Reshaping a nanobody against a gene transfer agent family protein

The target was a gene transfer agent family protein from Alphaproteobacteria.

Target sequence: MISVTGFFGDQERAFTLTDDMLLELEAKTGAGVGTIFQRLTAQAFGLADLVEVIRLGLIGGGCNPQEAERLVNAYARNRPISEILPLATTILAARWLGTEEVQHAD

Starting nanobody, numbered sequentially along the chain: QVQLVETGGGLVQPGGSLKLSCAASGSTFSDLNMGWYRQAPGKQRELVATMFPGGYIISEDSVKGRFTISRDNAKNTVYLQMNSLKPEDTAVYYCNAFPPQNIRPRYWGQGTQVTVSS

Predicted starting complex, target first:
Amino acid sequence: MISVTGFFGDQERAFTLTDDMLLELEAKTGAGVGTIFQRLTAQAFGLADLVEVIRLGLIGGGCNPQEAERLVNAYARNRPISEILPLATTILAARWLGTEEVQHAD
Amino acid sequence: QVQLVETGGGLVQPGGSLKLSCAASGSTFSDLNMGWYRQAPGKQRELVATMFPGGYIISEDSVKGRFTISRDNAKNTVYLQMNSLKPEDTAVYYCNAFPPQNIRPRYWGQGTQVTVSS
């Protein structure tokens, strides 16, 4: 499985959008994951897109739901968007990365 | 165009360590995700680890705790420290770079062979 790590708030934290977390993200934002990703890259996102990606990534990474809510309230909400957009983009992008088809031309 | 040159591959015994380096040349490097894929014979090329802007790392769980990616922006170089190597880590390791907004691997190095055998 592919996962994300990096500094968030006061320490290194793990983020994983499991299938269950992706389904919850889609339900809470009202859009499919492809549309959400397009919103992020086209600067057409809502605040909920960013905060929910981070919160559900924390839960999927092993954080309990109450702590995930506390962390996003402390370190994501009411913060400059430029601080949280890279993290949200990375968490979502991890669901696109994995194997690459290799053409053996010669 | 971005050119990527890998070094540091070789033959090593199980449990050993290697450090791979990838030097990038060309235009703006701080804007690129940089990292490592590997390809074992008969398999597709698979993600090992990549570093996104802000220091966020995407990695395959099977190498977590054994492999560490790091980056030196002053030298335009990304590193892969590989510890506790296993025979299943045997592969050609490729450096990779791509823009964050376009998560399709764009630039590849030529690869460096890592062989783990007794």

All structures and binding outcomes here were estimated computationally, and none has been measured.

The first mutant, Leu32Tyr with Pro100Val, was predicted to bind far more weakly than the starting nanobody, our initial template. Neither Leu32 in the binder's CDR1 loop nor Pro100 in CDR3 had been in steady contact with the target, yet the mutant could not be placed on it reliably. This pair alone could not show which substitution was responsible.

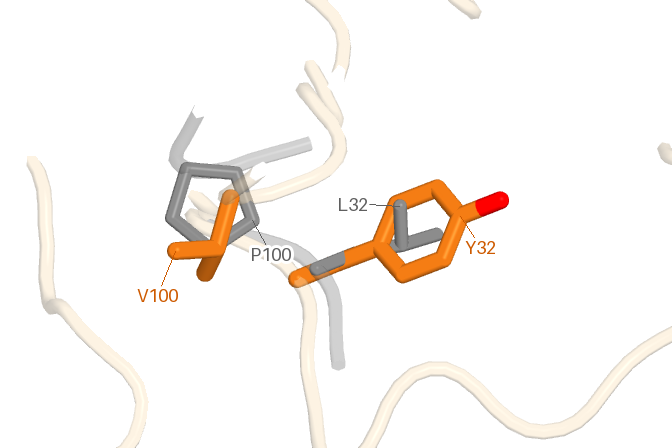
Leu32Tyr and Pro100Val overlaid on the template's pose, with old side chains in gray and new ones in orange; target residues, blue in these close-ups, are too distant to appear. Dashes in these pictures mark polar contacts in a single prediction; some don't hold up in repeat predictions, and the text doesn't count them.

The Thr50Phe and Ser59Asp mutant behaved as a poorer binder in the predictions. Both positions lie in CDR2. Asp59 kept serine's backbone hydrogen bond to target Ser3, as one might expect of a bond that needs no side chain. Thr50 had grazed target Leu97, whereas the larger phenylalanine found no lasting partner. Leu97 also lost contact with binder Ile58 and met framework Tyr37 and Leu47 instead, a rearrangement that may have been unfavorable.

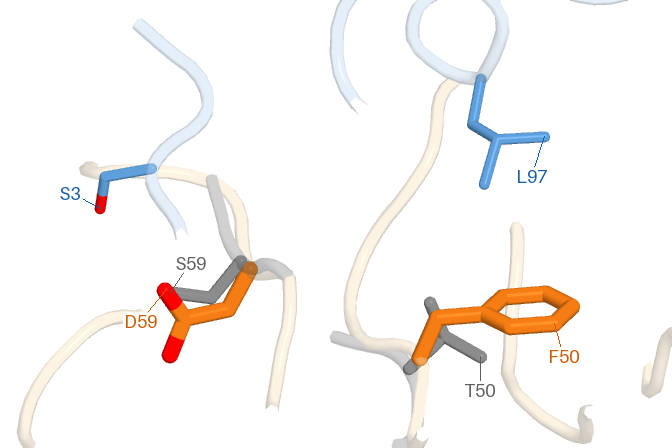
Thr50Phe and Ser59Asp, with target Ser3 and Leu97.

Were Met34Ala adopted, the target was expected to be held about as tightly as before. Neither side chain at this CDR1 position made a steady contact with it, and the template stayed unchanged.

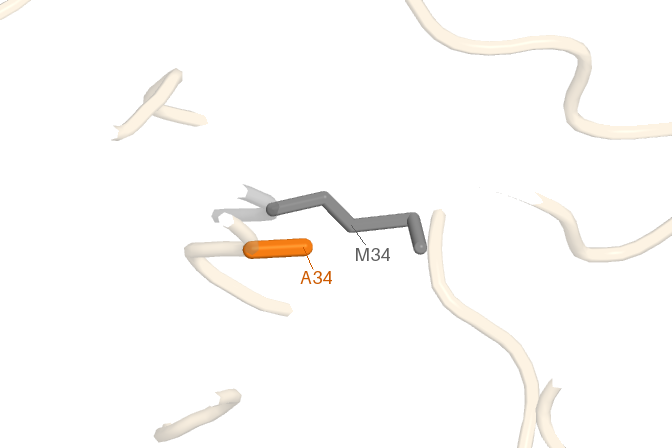
Met34Ala, with no target residue near enough to draw.

Honestly, Leu32Tyr on its own looked like a big step backward in the model. Again no trustworthy pose emerged, so this substitution was sufficient to reproduce the first mutant's result. Since Leu32 had no steady target contact, one possible explanation is that the bulkier tyrosine disturbed the nanobody's own loops.

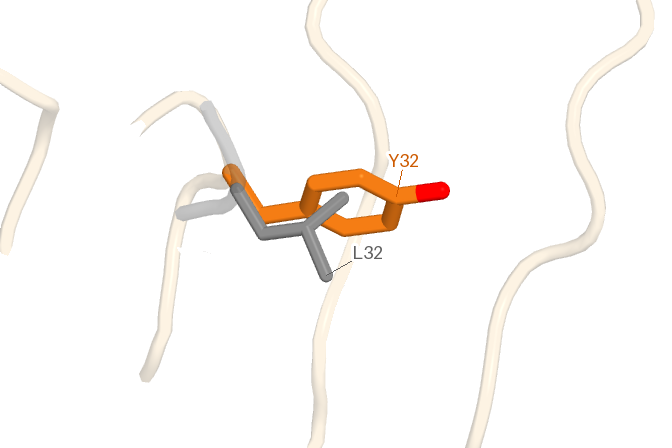
Leu32Tyr overlaid on the template's pose, with no target residue in range.

With Asn33Pro in place, the target was predicted to be engaged far worse than by the template. Asn33, also in CDR1, had no regular partner on the target, and the mutant had no dependable pose. Proline restricts the backbone and lacks an amide hydrogen, which may not have suited this loop.

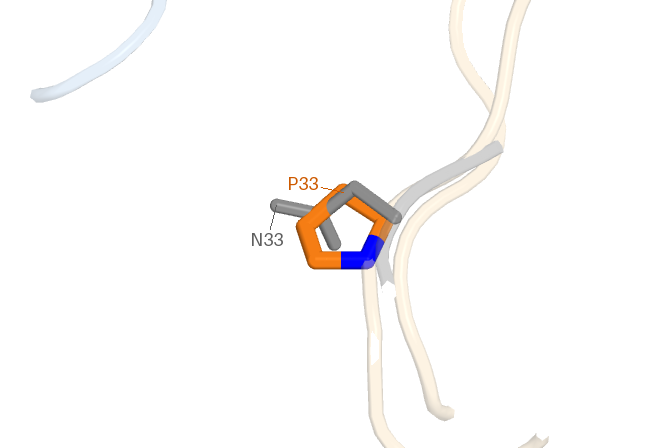
Asn33Pro overlaid on the template's pose, with no target residue close by.

The Asn33Ala and Pro100Val mutant was expected to bind more strongly than the template. Ala33 stayed clear of the target, while Val100 brushed target Phe37 and Thr41, which proline had not done. That light touch or a change in loop shape might have helped, but the two substitutions could not be credited separately. Alanine's acceptance did suggest that the earlier trouble at position 33 came from proline rather than from losing asparagine. Both substitutions entered the template.

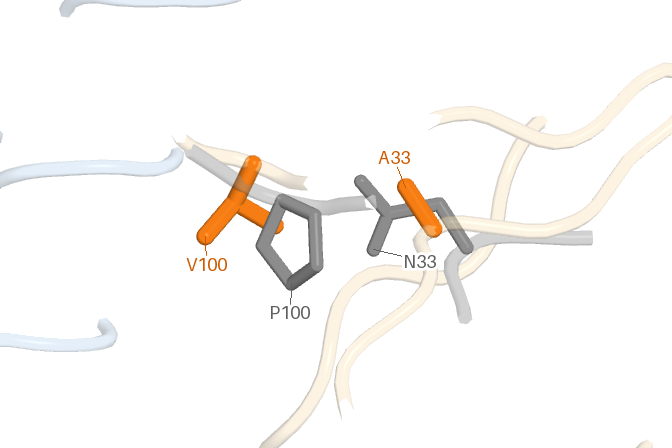
Asn33Ala and Pro100Val, with no target residue close enough to be shown.

The Tyr56Met and Ile58Thr mutant behaved as a compromised binder in the calculations. In CDR2, Tyr56 had bridged target Gly6, on a strand, and Pro86, Leu87 and Thr90, on a helix. Ile58 had rested against target Thr90, Ala94 and Leu97. Methionine kept Gly6 and Leu87 and added Val4, but lost Pro86 and Thr90, while the more polar threonine met only Ile2 and Val4. Binder Phe52 also lost target Ala93, and binder Glu60 and Asp61 lost their hydrogen bonds to the backbone of target Met1. The pair seemed to have traded away much of the grip on the helix.

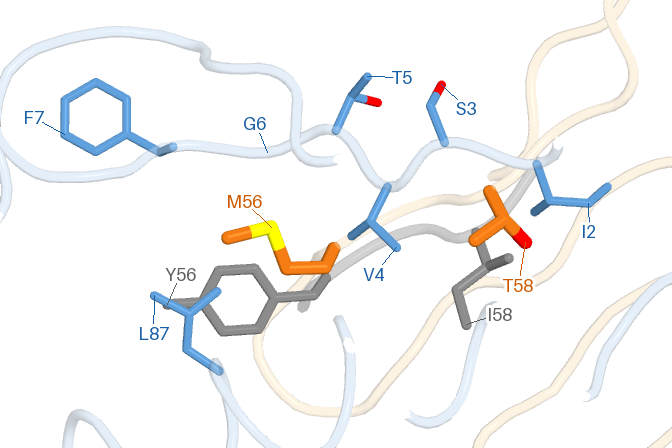
Tyr56Met and Ile58Thr, with target residues Ile2 through Phe7 and Leu87.

If Pro105Asn were adopted, the model said, the target would be held more tightly. In this template, neither residue at the CDR3 position touched the target consistently. Elsewhere, binder Tyr37 gained a hydrogen bond to target Glu100, and binder Ile103 gained contact with target Leu97. Removing proline's constraint may have let the loop settle differently. Asn105 was carried forward.

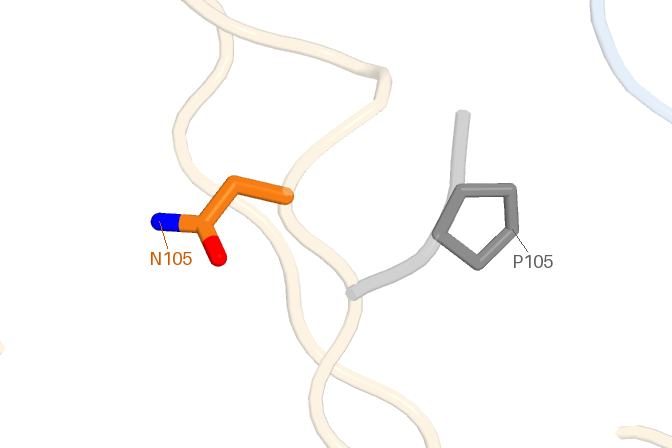
Pro105Asn, with the earlier binder overlaid on the new pose and no target residue in range.

Frankly, Ile58Val looked like an improvement in predicted binding. Valine, one carbon smaller, retained target Ala94 and Leu97 and gave up Thr90. A lost contact does not explain a gain, though a compact hydrophobic side chain may have sat more comfortably between the target's strand and helix. Val58 joined the template.

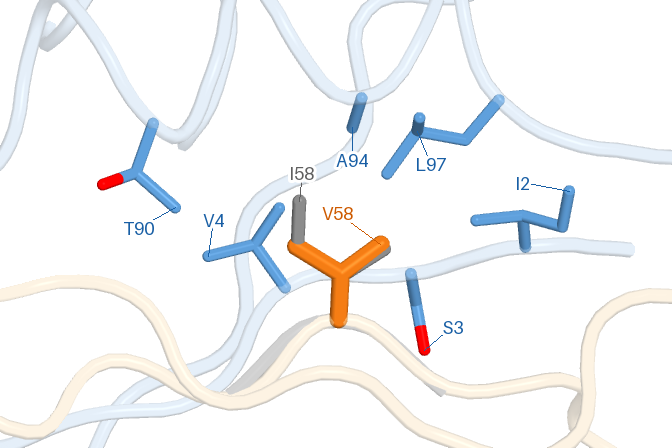
Ile58Val, with target Ile2, Ser3, Val4, Thr90, Ala94 and Leu97.

With Tyr56Val, computed engagement of the target was much poorer than the template's. Valine still reached target Leu87 and Thr90, but no longer Gly6 or Pro86. Glycine has no side chain and leaves room for a flat ring to lie against the backbone. Neither valine nor the earlier methionine covered the same span as tyrosine, suggesting that the ring's breadth mattered.

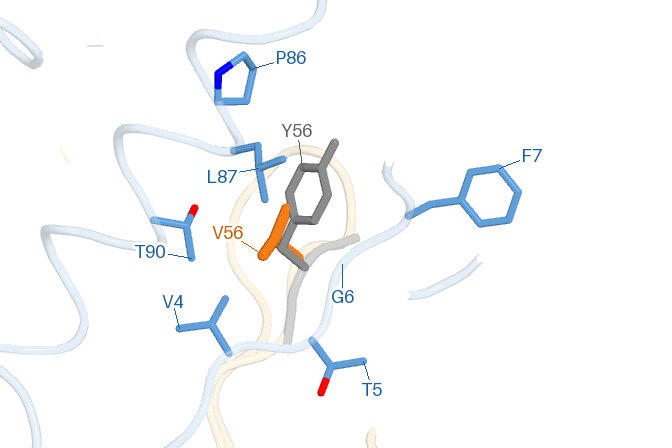
Tyr56Val, with target Val4 through Phe7, Pro86, Leu87 and Thr90.

The Phe52Glu and Val100Pro mutant was predicted to show far weaker binding. Phe52, in CDR2, had lain across target Thr90, Ala93 and Leu97, and glutamate kept only Thr90. The restored proline skimmed target Thr89 but lost valine's light contacts with Phe37 and Thr41. Binder Tyr56 also slipped off target Pro86 and Thr90. A charge beside this largely nonpolar surface was plausibly costly, although the proline may have contributed.

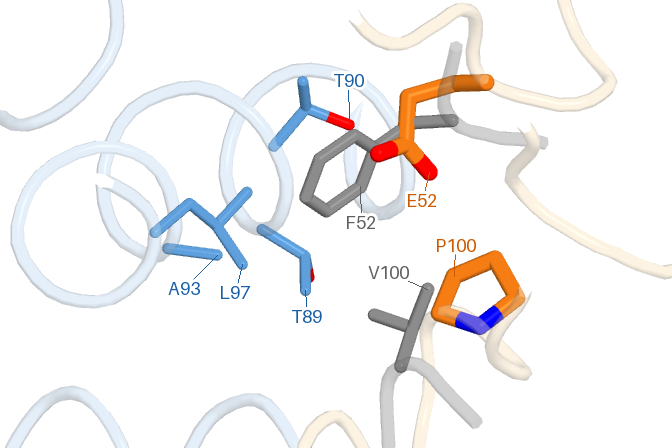
Phe52Glu and Val100Pro, with target Thr89, Thr90, Ala93 and Leu97.

Arg106Gln behaved as a weaker binder in the model. Arg106, in CDR3, had formed a salt bridge with target Glu100, whereas neutral glutamine only grazed target Gln103 and His104. Glu100 also lost its contacts with binder Tyr37 and its backbone hydrogen bond to binder Arg45. The positive charge probably helped hold this target loop against the framework.

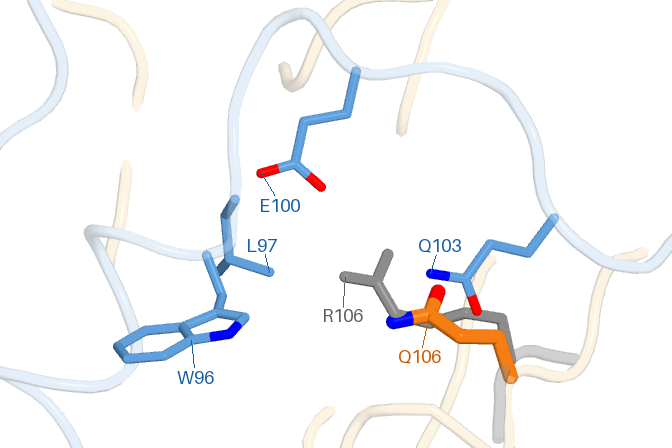
Arg106Gln, with target Trp96, Leu97, Glu100 and Gln103.

Were Phe52Tyr adopted, the predicted hold on the target would be far looser. Tyrosine kept target Thr90 and Ala93 but lost Leu97. The following target loop also shifted: binder Arg45 and Leu47 made new backbone hydrogen bonds to its Glu101 and Thr99, while binder Tyr37 lost Glu100. There may have been no room, or no polar partner, for the added hydroxyl.

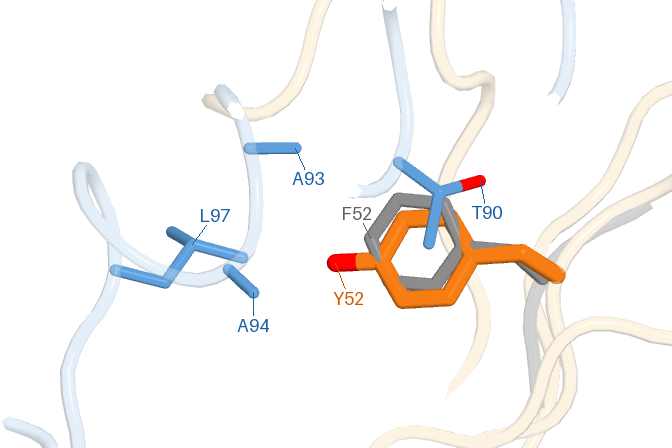
Phe52Tyr, with target Thr90, Ala93, Ala94 and Leu97.

Honestly, Val58Leu looked like a major setback in the predictions. Leucine kept target Ala94 and Leu97 and added Ile2 and Val4, but binder Asp61 lost its hydrogen bond to target Ser3. More contact did not mean a better fit. Leucine branches farther from the backbone than valine or isoleucine, and it may have crowded the target's strand.

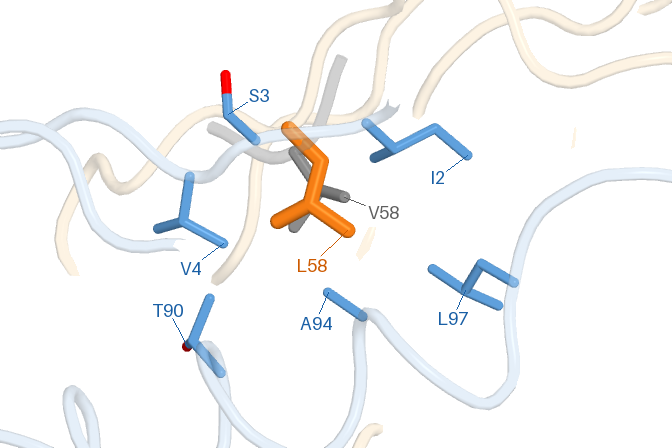
Val58Leu, with target Ile2, Ser3, Val4, Thr90, Ala94 and Leu97.

With Phe52Ser in place, the target was expected to be engaged less well than by the template. Serine only brushed target Thr90 and left Ala93 and Leu97 out of reach, and a new contact between binder Val58 and target Val4 apparently did not compensate. The penalty was smaller than tyrosine's, hinting that a gap here cost less than a poorly fitting ring.

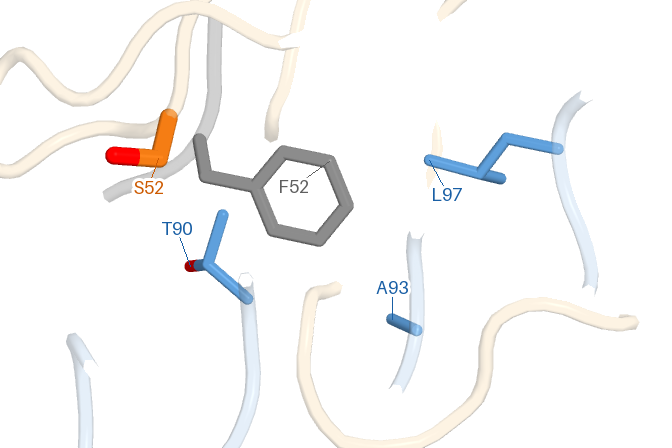
Phe52Ser, with target Thr90, Ala93 and Leu97.

The Phe52Leu mutant was predicted to bind more weakly than the template. Leucine retained target Thr90 but not Ala93 or Leu97, and binder Arg45 lost contact with target Val102. Hydrophobicity alone seemed insufficient, since only phenylalanine had spanned the whole patch.

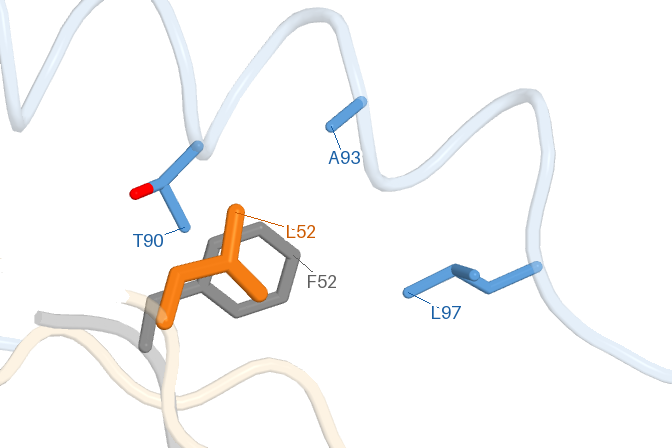
Phe52Leu, with target Thr90, Ala93 and Leu97.

The best design overall therefore carried Asn33Ala, Ile58Val, Pro100Val and Pro105Asn. It had a confidently modelled interface and was predicted to bind far better than the starting nanobody.

Final sequence: QVQLVETGGGLVQPGGSLKLSCAASGSTFSDLAMGWYRQAPGKQRELVATMFPGGYIVSEDSVKGRFTISRDNAKNTVYLQMNSLKPEDTAVYYCNAFPVQNIRNRYWGQGTQVTVSS

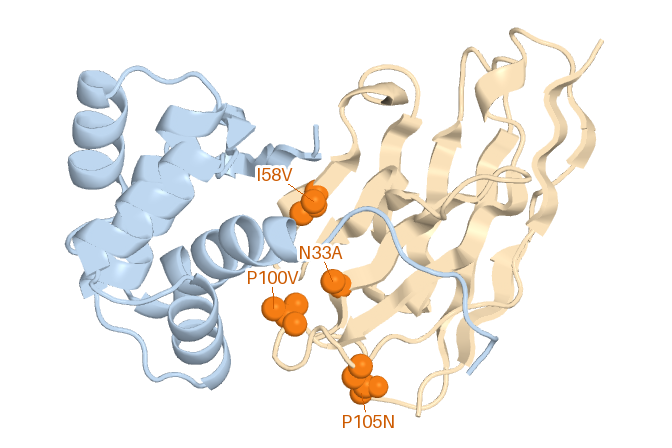
The final complex, with the target in pale blue, the binder in pale orange and the side chains that differ from the start as orange spheres.

For this target, the predictions favored closely fitted hydrophobic side chains along the helical surface from Pro86 to Leu97. On the binder, that meant an unadorned phenylalanine at 52, a broad tyrosine at 56 and a compact valine at 58, with Phe98 and Ile103 covering more of the surface. Binder Ile57, Ser59 and Asp61 anchored the target's N-terminal strand through backbone hydrogen bonds. The target's loop around Glu100 lay against framework Tyr37, Arg45, Leu47 and Trp108, and favored the positive charge of Arg106.

Away from the main contacts, the predictions favored asparagine over proline at binder position 105, and Ala33 together with Val100. They argued against tyrosine at 32, proline at 33, every replacement tried for Phe52, a small side chain at 56, leucine at 58 and neutral glutamine at 106.